The target is a DUF4468 domain-containing protein from Chitinophagaceae.

Target sequence: MKKASVYIAILFGMLPLFMSAQTDTKGSVITASNEVLEGTIKDQLQKKGNILFTNASGNKKLYSPAELSEFSINGIRYVSYANDFYKVVTTGSKAILYIRVTDNSGKLLYNGAEMVTVSTAEGKSGDYYLQLKTDAQLNWLSKKNFNDVIINLCADCSAVISNIKSGQFDYTQVTKLIEQYNNCQ

Starting minibinder sequence: MAYMSIKEIIMRIKRVEPQIEVFMKAKEKQEKKGNDKAAEELEKFIIIDQANKEKLEIMLAERKREEQ

Predicted complex (target, then binder):
Amino acid sequence: MKKASVYIAILFGMLPLFMSAQTDTKGSVITASNEVLEGTIKDQLQKKGNILFTNASGNKKLYSPAELSEFSINGIRYVSYANDFYKVVTTGSKAILYIRVTDNSGKLLYNGAEMVTVSTAEGKSGDYYLQLKTDAQLNWLSKKNFNDVIINLCADCSAVISNIKSGQFDYTQVTKLIEQYNNCQ
Amino acid sequence: MAYMSIKEIIMRIKRVEPQIEVFMKAKEKQEKKGNDKAAEELEKFIIIDQANKEKLEIMLAERKREEQ
């Protein structure tokens, strides 16, 4: 009984060394003041709505959407919009498709003595958003609104409209649909 | 700063504008409640984003002149 407890304690004492071999991912940030910084990024998007950036000197800084214009991890781009981070899924000549990766609505901004919440865009983490290259707004795509939003925003591409109206493409194929739109004349 | 195309500069300006609006709406809500300290903290975020937008607009104007 006691010998087994000692062995278990010894094994737990070695776990930190194994876990310390885990590496942060190489990445870059563009700050809200347009500084480009290279370093490593720890993904805290789902749990905390932010990232942890470590520079070459080992200095660490948490970045929220308010503090960055964008960041990248392994060549995958993420942008700040309305106090959330959005992953670029596909981009082309006419539009960009994003997936929202944070849920910062209702999260507290620290201001010393008072708690403040900030409203964000409609929808939630995991939802798709469509941005036309001519427009500032990220347009929320839900299963319910998908057809209507595509018909309204992509009206200049008859092939996309036909595929939506015929049922050829649905919400589960949004990436393919937007790739088609970006190749439309 | 790394080179940015006219198109990329415009896209960054278009992204920062909604972020300014979100913080401005939150600040207005706190001012109506009389929460002046909270409004001051939100103003800090607004100032950062407005300065970024201004820098991007200056960069855009310079880039357009270079390509003319």

All structures and binding outcomes described here come from computation rather than measurement.

## Candidate 1: R15Y

The mutation R15Y, in the binder's first helix, is predicted to weaken binding. In the starting design, Arg15 forms a salt bridge with the target's Glu70 and rests against Val79, although it also lies near the positive charge of Arg77. The tyrosine variant cannot be placed reliably on the target. Trading a flexible, charged side chain for a neutral ring probably sacrifices useful polar interactions.

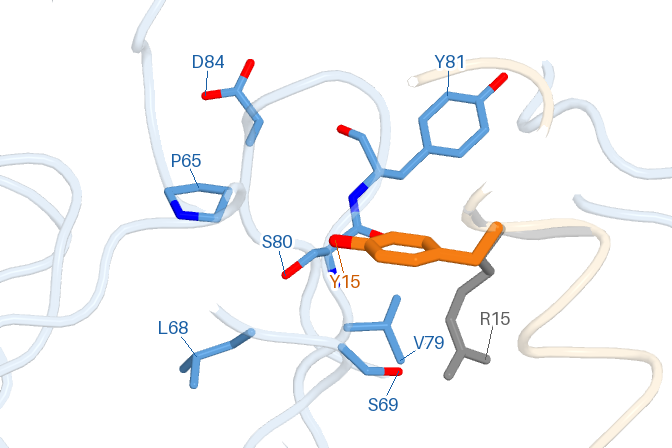
R15Y laid onto the earlier pose near target Ser69, Val79 and Tyr81, with the old side chain gray, the new one orange and target residues blue. Dashes in these pictures mark polar contacts in a single prediction; the description keeps to bonds found in a majority of the models.

## Candidate 2: R12M and R15Y

Combining R12M with R15Y is also predicted to diminish binding. The binder's Arg12, about a helical turn from Arg15, lies against the target's Ile30. Methionine might seem a natural partner for that nonpolar residue, but the binding arrangement is again uncertain. Since R15Y is unfavorable alone, this says little about Met12.

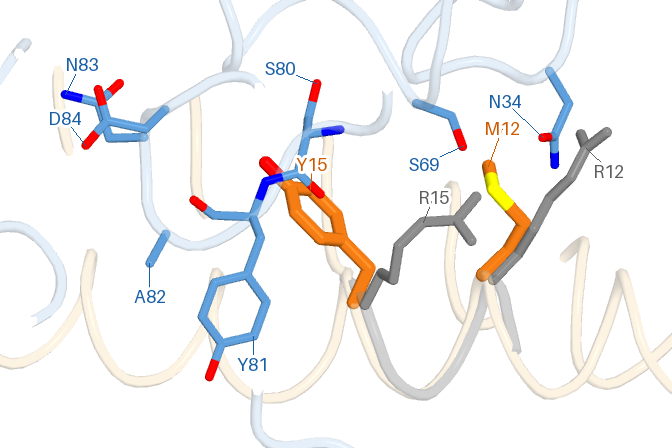
R12M and R15Y laid onto the earlier pose, with target Asn34, Ser69 and Tyr81.

## Candidate 3: Q19F and L42Y

With Q19F in the first helix and L42Y in the second, predicted binding weakens. The binder's Gln19 originally touches target Ala66, while Leu42 meets target Val116. Both replacements bring in aromatic rings that may be hard to accommodate, but without a dependable model of the complex, neither can be singled out.

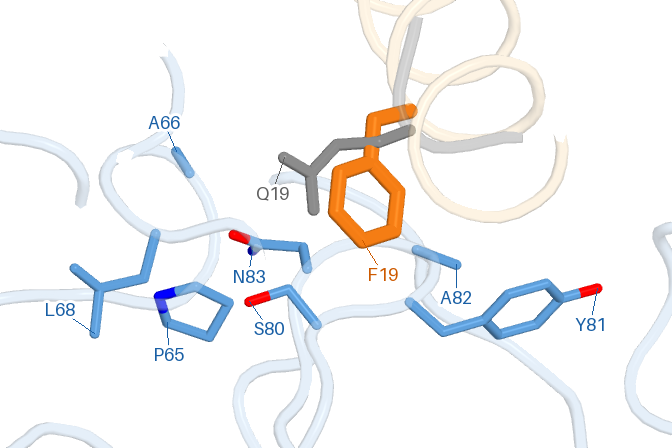
Q19F laid onto the earlier pose beside target Ala66, Tyr81 and Ala82.

## Candidate 4: R12D and F45W

The pair R12D and F45W is predicted to diminish binding. Aspartate shortens the binder side chain facing target Ile30 and reverses its charge. Tryptophan enlarges the second-helix ring that sits against target Ala66 and Leu109. The variant's position on the target is unclear, so lost packing and crowding both remain possible explanations.

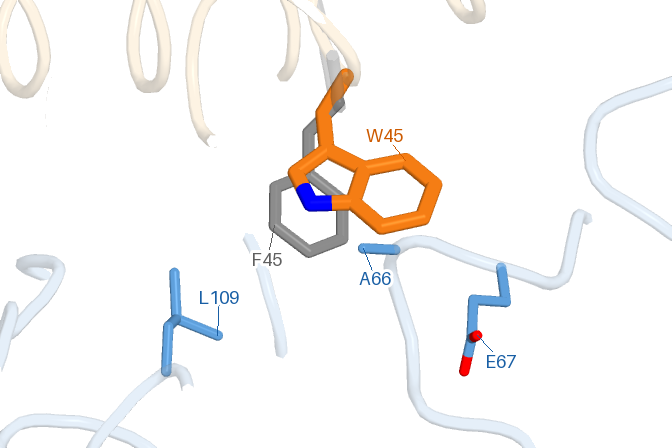
F45W laid onto the earlier pose near target Ala66, Glu67 and Leu109.

## Candidate 5: V22Y

On its own, V22Y is predicted to weaken binding. Val22, on the binder's first helix, nestles against the target's Ala82 and Val118. With tyrosine, no trustworthy pose emerges. A plausible reading is that this spot suits a compact side chain better than a long one.

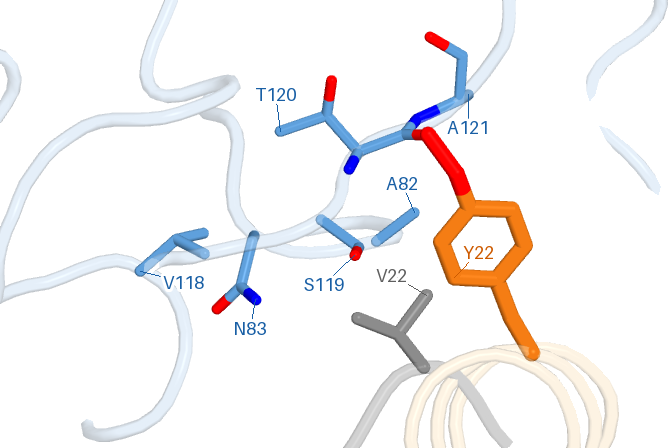
V22Y with target Ala82, Val118 and Thr120.

## Candidate 6: A26Y and L56H

Predicted binding diminishes when A26Y and L56H are made together. In the starting binder, Ala26 of the first helix touches target Val118, and Leu56 of the second leans on target Asn34. One mutation adds considerable bulk and the other adds polarity, but the model is too uncertain to show which matters.

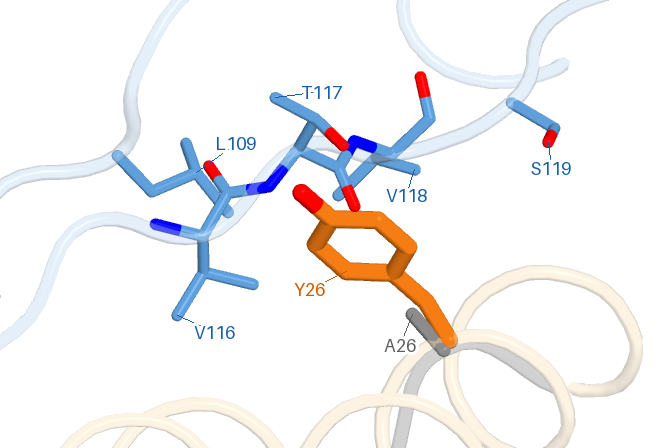
A26Y laid onto the earlier pose near target Val116, Val118 and Ser119.

## Candidate 7: L56M

L56M leaves predicted binding about the same. Methionine is nonpolar and similar in size to leucine, so it could plausibly fill the same role beside the target's Asn34. Its placement is uncertain, however, and the starting design remains the best design so far.

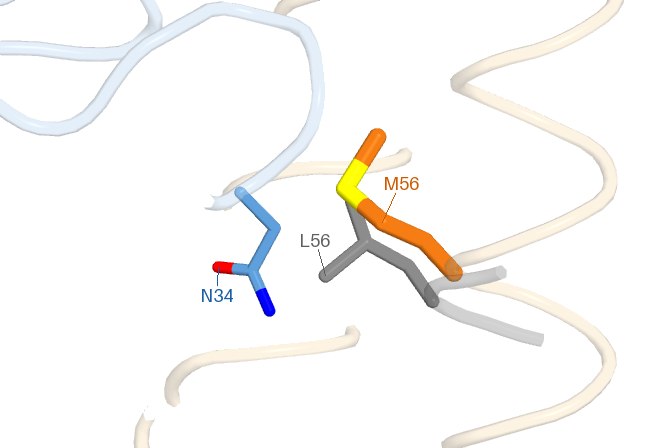
L56M next to target Asn34.

## Candidate 8: K14F and E41K

Together, K14F and E41K make little difference to predicted binding. In the binder's first helix, Lys14 touches target Ala136, whereas Phe14 spreads across Thr134, Asp135 and Ala136 in the same loop. In the second helix, Lys41 only grazes target Asn111, which Glu41 rested against. The binder's Leu56 also loses its contact with target Asn34. Gains and losses may cancel, and neither mutation is kept.

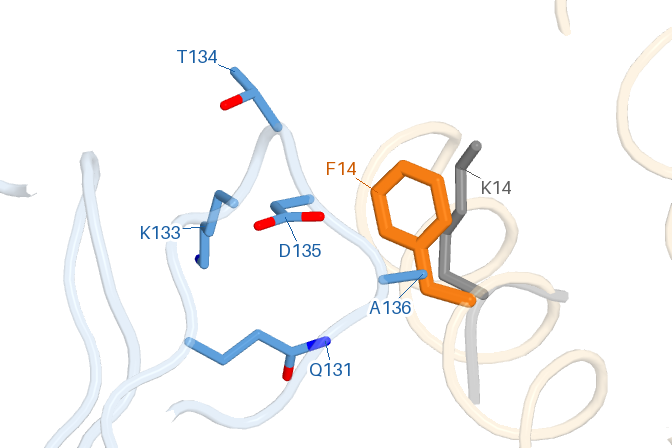
K14F beside target Thr134, Asp135 and Ala136.

## Candidate 9: P18G

P18G is predicted to strengthen binding greatly. Pro18 sits within the binder's first helix, against the target's Tyr81. Glycine makes only glancing contact with Tyr81, Ala136 and Gln137, but the whole binder shifts. Its Arg15 now hydrogen-bonds to the backbone of target Ser69, Gln19 does the same with Ala82, and Lys14 reaches Thr134. In exchange, binder Phe23 leaves target Ala66, and Asn52 stops packing against target Ala32.

The benefit therefore appears indirect. Proline lacks the backbone NH needed for regular helical hydrogen bonding, and its ring takes up room. Removing it may let the helix settle where neighboring side chains can find polar partners. This becomes the best design so far, and P18G is carried forward.

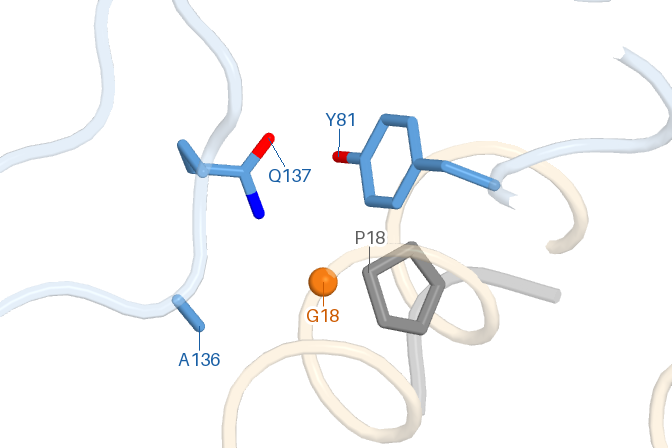
P18G near target Tyr81, Ala136 and Gln137.

## Candidate 10: F23L and A26L

Adding F23L and A26L to the Gly18 design is predicted to weaken binding. In the shifted pose, binder Phe23 rests on target Ala82, but leucine keeps no consistent contact. Leu26 reaches target Ser119 and Thr120, where alanine only brushed Ser119, and binder Asn52 regains its packing on target Ala32. These gains may not make up for losing the ring, though the two mutations cannot be separated here.

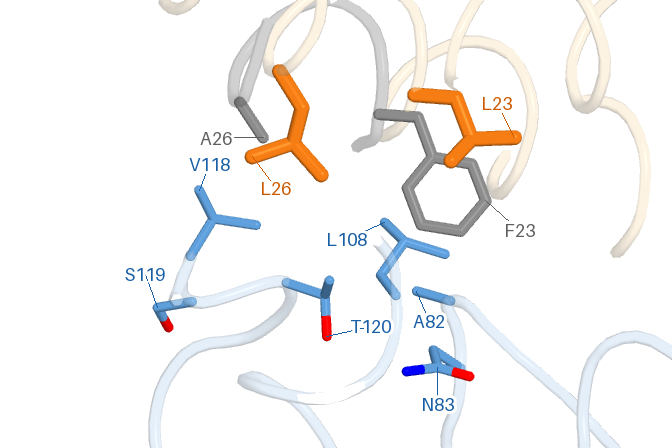
F23L and A26L with target Ala82, Ser119 and Thr120.

## Candidate 11: F23S

F23S alone is predicted to diminish binding. Like leucine, serine at binder position 23 loses the contact with target Ala82 and finds no lasting replacement. With no second mutation involved, this is clearer evidence that the ring contributes, probably through its reach and broad packing surface.

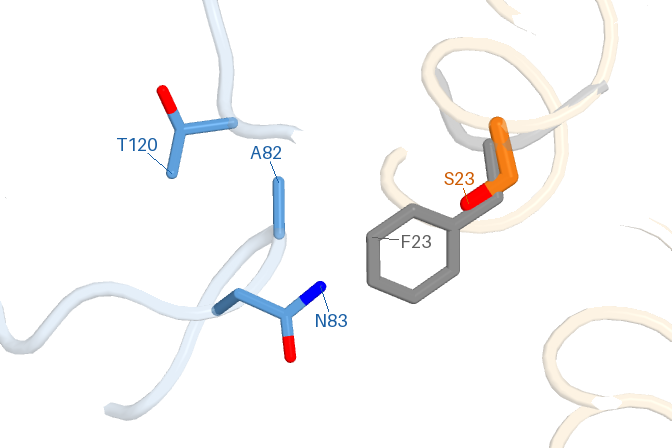
F23S near target Ala82, Asn83 and Thr120.

## Candidate 12: F23Y and F45L

The combination of F23Y and F45L is predicted to boost binding. The binder's Tyr23 preserves the packing on target Ala82, extends it to Thr120 and adds a hydrogen bond to the backbone of Asn83. Tyrosine suits such a site because it keeps the ring while offering a hydroxyl group. In the second helix, Phe45 lay against target Leu108, whereas Leu45 just skims Ala66.

The contacts make Tyr23 the likelier source of the gain, but neither mutation is tested alone. Both join P18G in the best design so far.

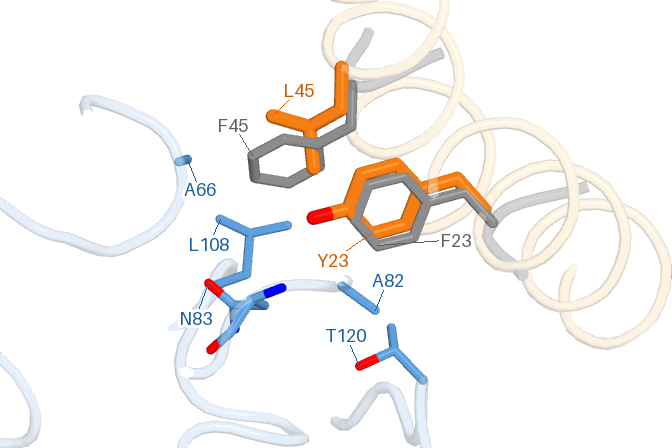
F23Y and F45L with target Ala66, Ala82, Asn83, Leu108 and Thr120.

## Candidate 13: M11F and M24K

Predicted binding weakens with M11F and M24K, both in the binder's first helix. Met11 touches target Lys133, and Phe11 adds Ile96 and Gln131. Position 24 has no persistent target contact before or after.

Elsewhere, binder Arg12 gains a hydrogen bond to target Ser69, but Arg15 loses its bond to that residue's backbone. The binder's Glu21 also loses its hydrogen bond to target Gln137, and Ala2 comes away from target Val36. Extra local packing may come at the cost of the helix's wider fit.

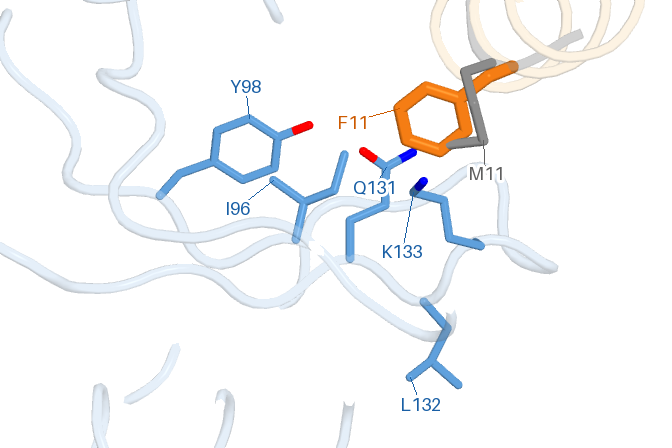
M11F beside target Ile96, Gln131 and Lys133.

## Candidate 14: V22L and E41I

Introducing V22L and E41I is predicted to diminish binding. The binder's Val22 now fits against target Tyr81, Ala82 and Thr120, but leucine retains only Thr120. Neighboring Tyr23 also loses its hydrogen bond to the backbone of target Asn83. Meanwhile, binder Ile41 packs against target Leu109 and Val116, where glutamate hardly reached Leu109. Although the effects are not isolated, the result agrees with V22Y in suggesting that position 22 has little room to grow.

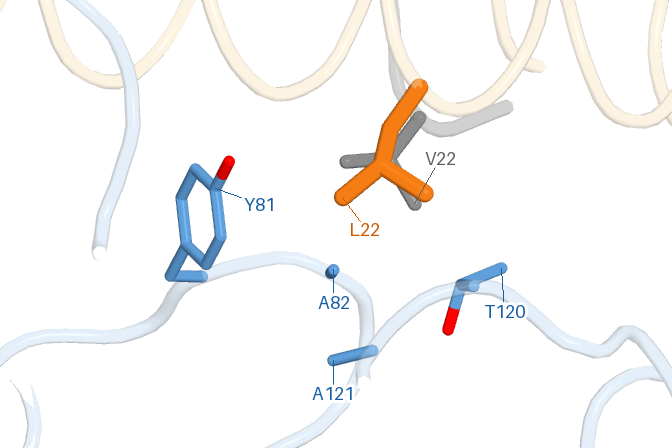
V22L with target Tyr81, Ala82 and Thr120.

## Candidate 15: R15L

R15L is predicted to weaken binding. In the best design so far, Arg15 hydrogen-bonds to the target's Ser69 side chain and to the backbones of Ser69 and Ser80, while lying against Val79. Leucine keeps the Val79 contact and removes the like-charge pairing with target Arg77, but it cannot make those hydrogen bonds. As with tyrosine, losing arginine's long reach and polar tip seems to outweigh any relief from repulsion.

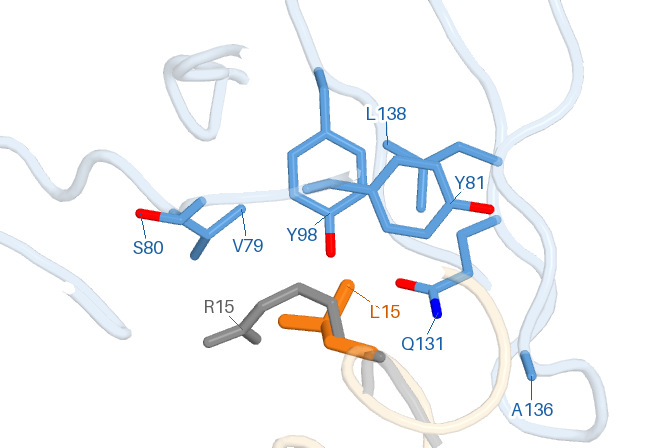
R15L near target Val79, Ser80 and Tyr81.

## What this target wants

The best design overall is candidate 12, which carries P18G, F23Y and F45L. It is predicted to bind far more strongly than the starting design, and its interface is modelled with confidence.

Final sequence: MAYMSIKEIIMRIKRVEGQIEVYMKAKEKQEKKGNDKAAEELEKLIIIDQANKEKLEIMLAERKREEQ

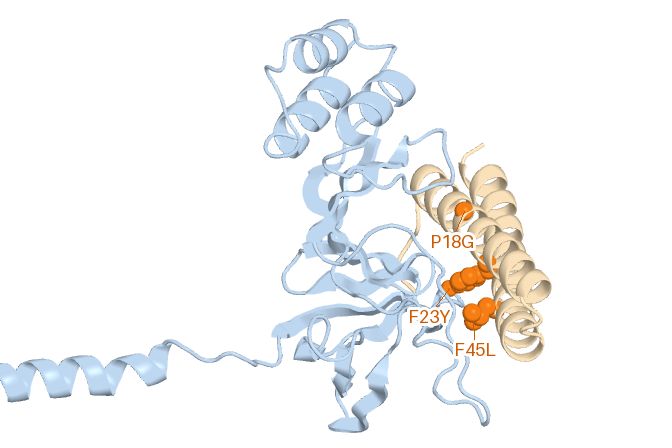
The final complex, with the target pale blue, the binder pale orange and the side chains that differ from the start shown as orange spheres.

The predictions favor a binder whose first helix lies along target residues Val79 to Asn83 and hydrogen-bonds to their backbone. They favor arginine at binder position 15, glycine over proline at 18, a compact valine at 22 and an aromatic ring at 23, with tyrosine able to reach Asn83. Gln19 adds a backbone hydrogen bond to target Ala82.

Around this core, binder Arg12 forms a salt bridge with target Glu70, and Glu21 hydrogen-bonds to target Gln137. The second helix supplies supporting contacts, with Leu42 on target Val118, Asn52 bonded to the backbone of Ala32, and Leu56 on Asn34.

The predictions argue against replacing the binder's Arg15 with tyrosine or leucine, enlarging Val22 or removing the ring at 23. They also caution against added bulk for its own sake, since candidates that gain local packing while losing established hydrogen bonds are predicted to bind more weakly.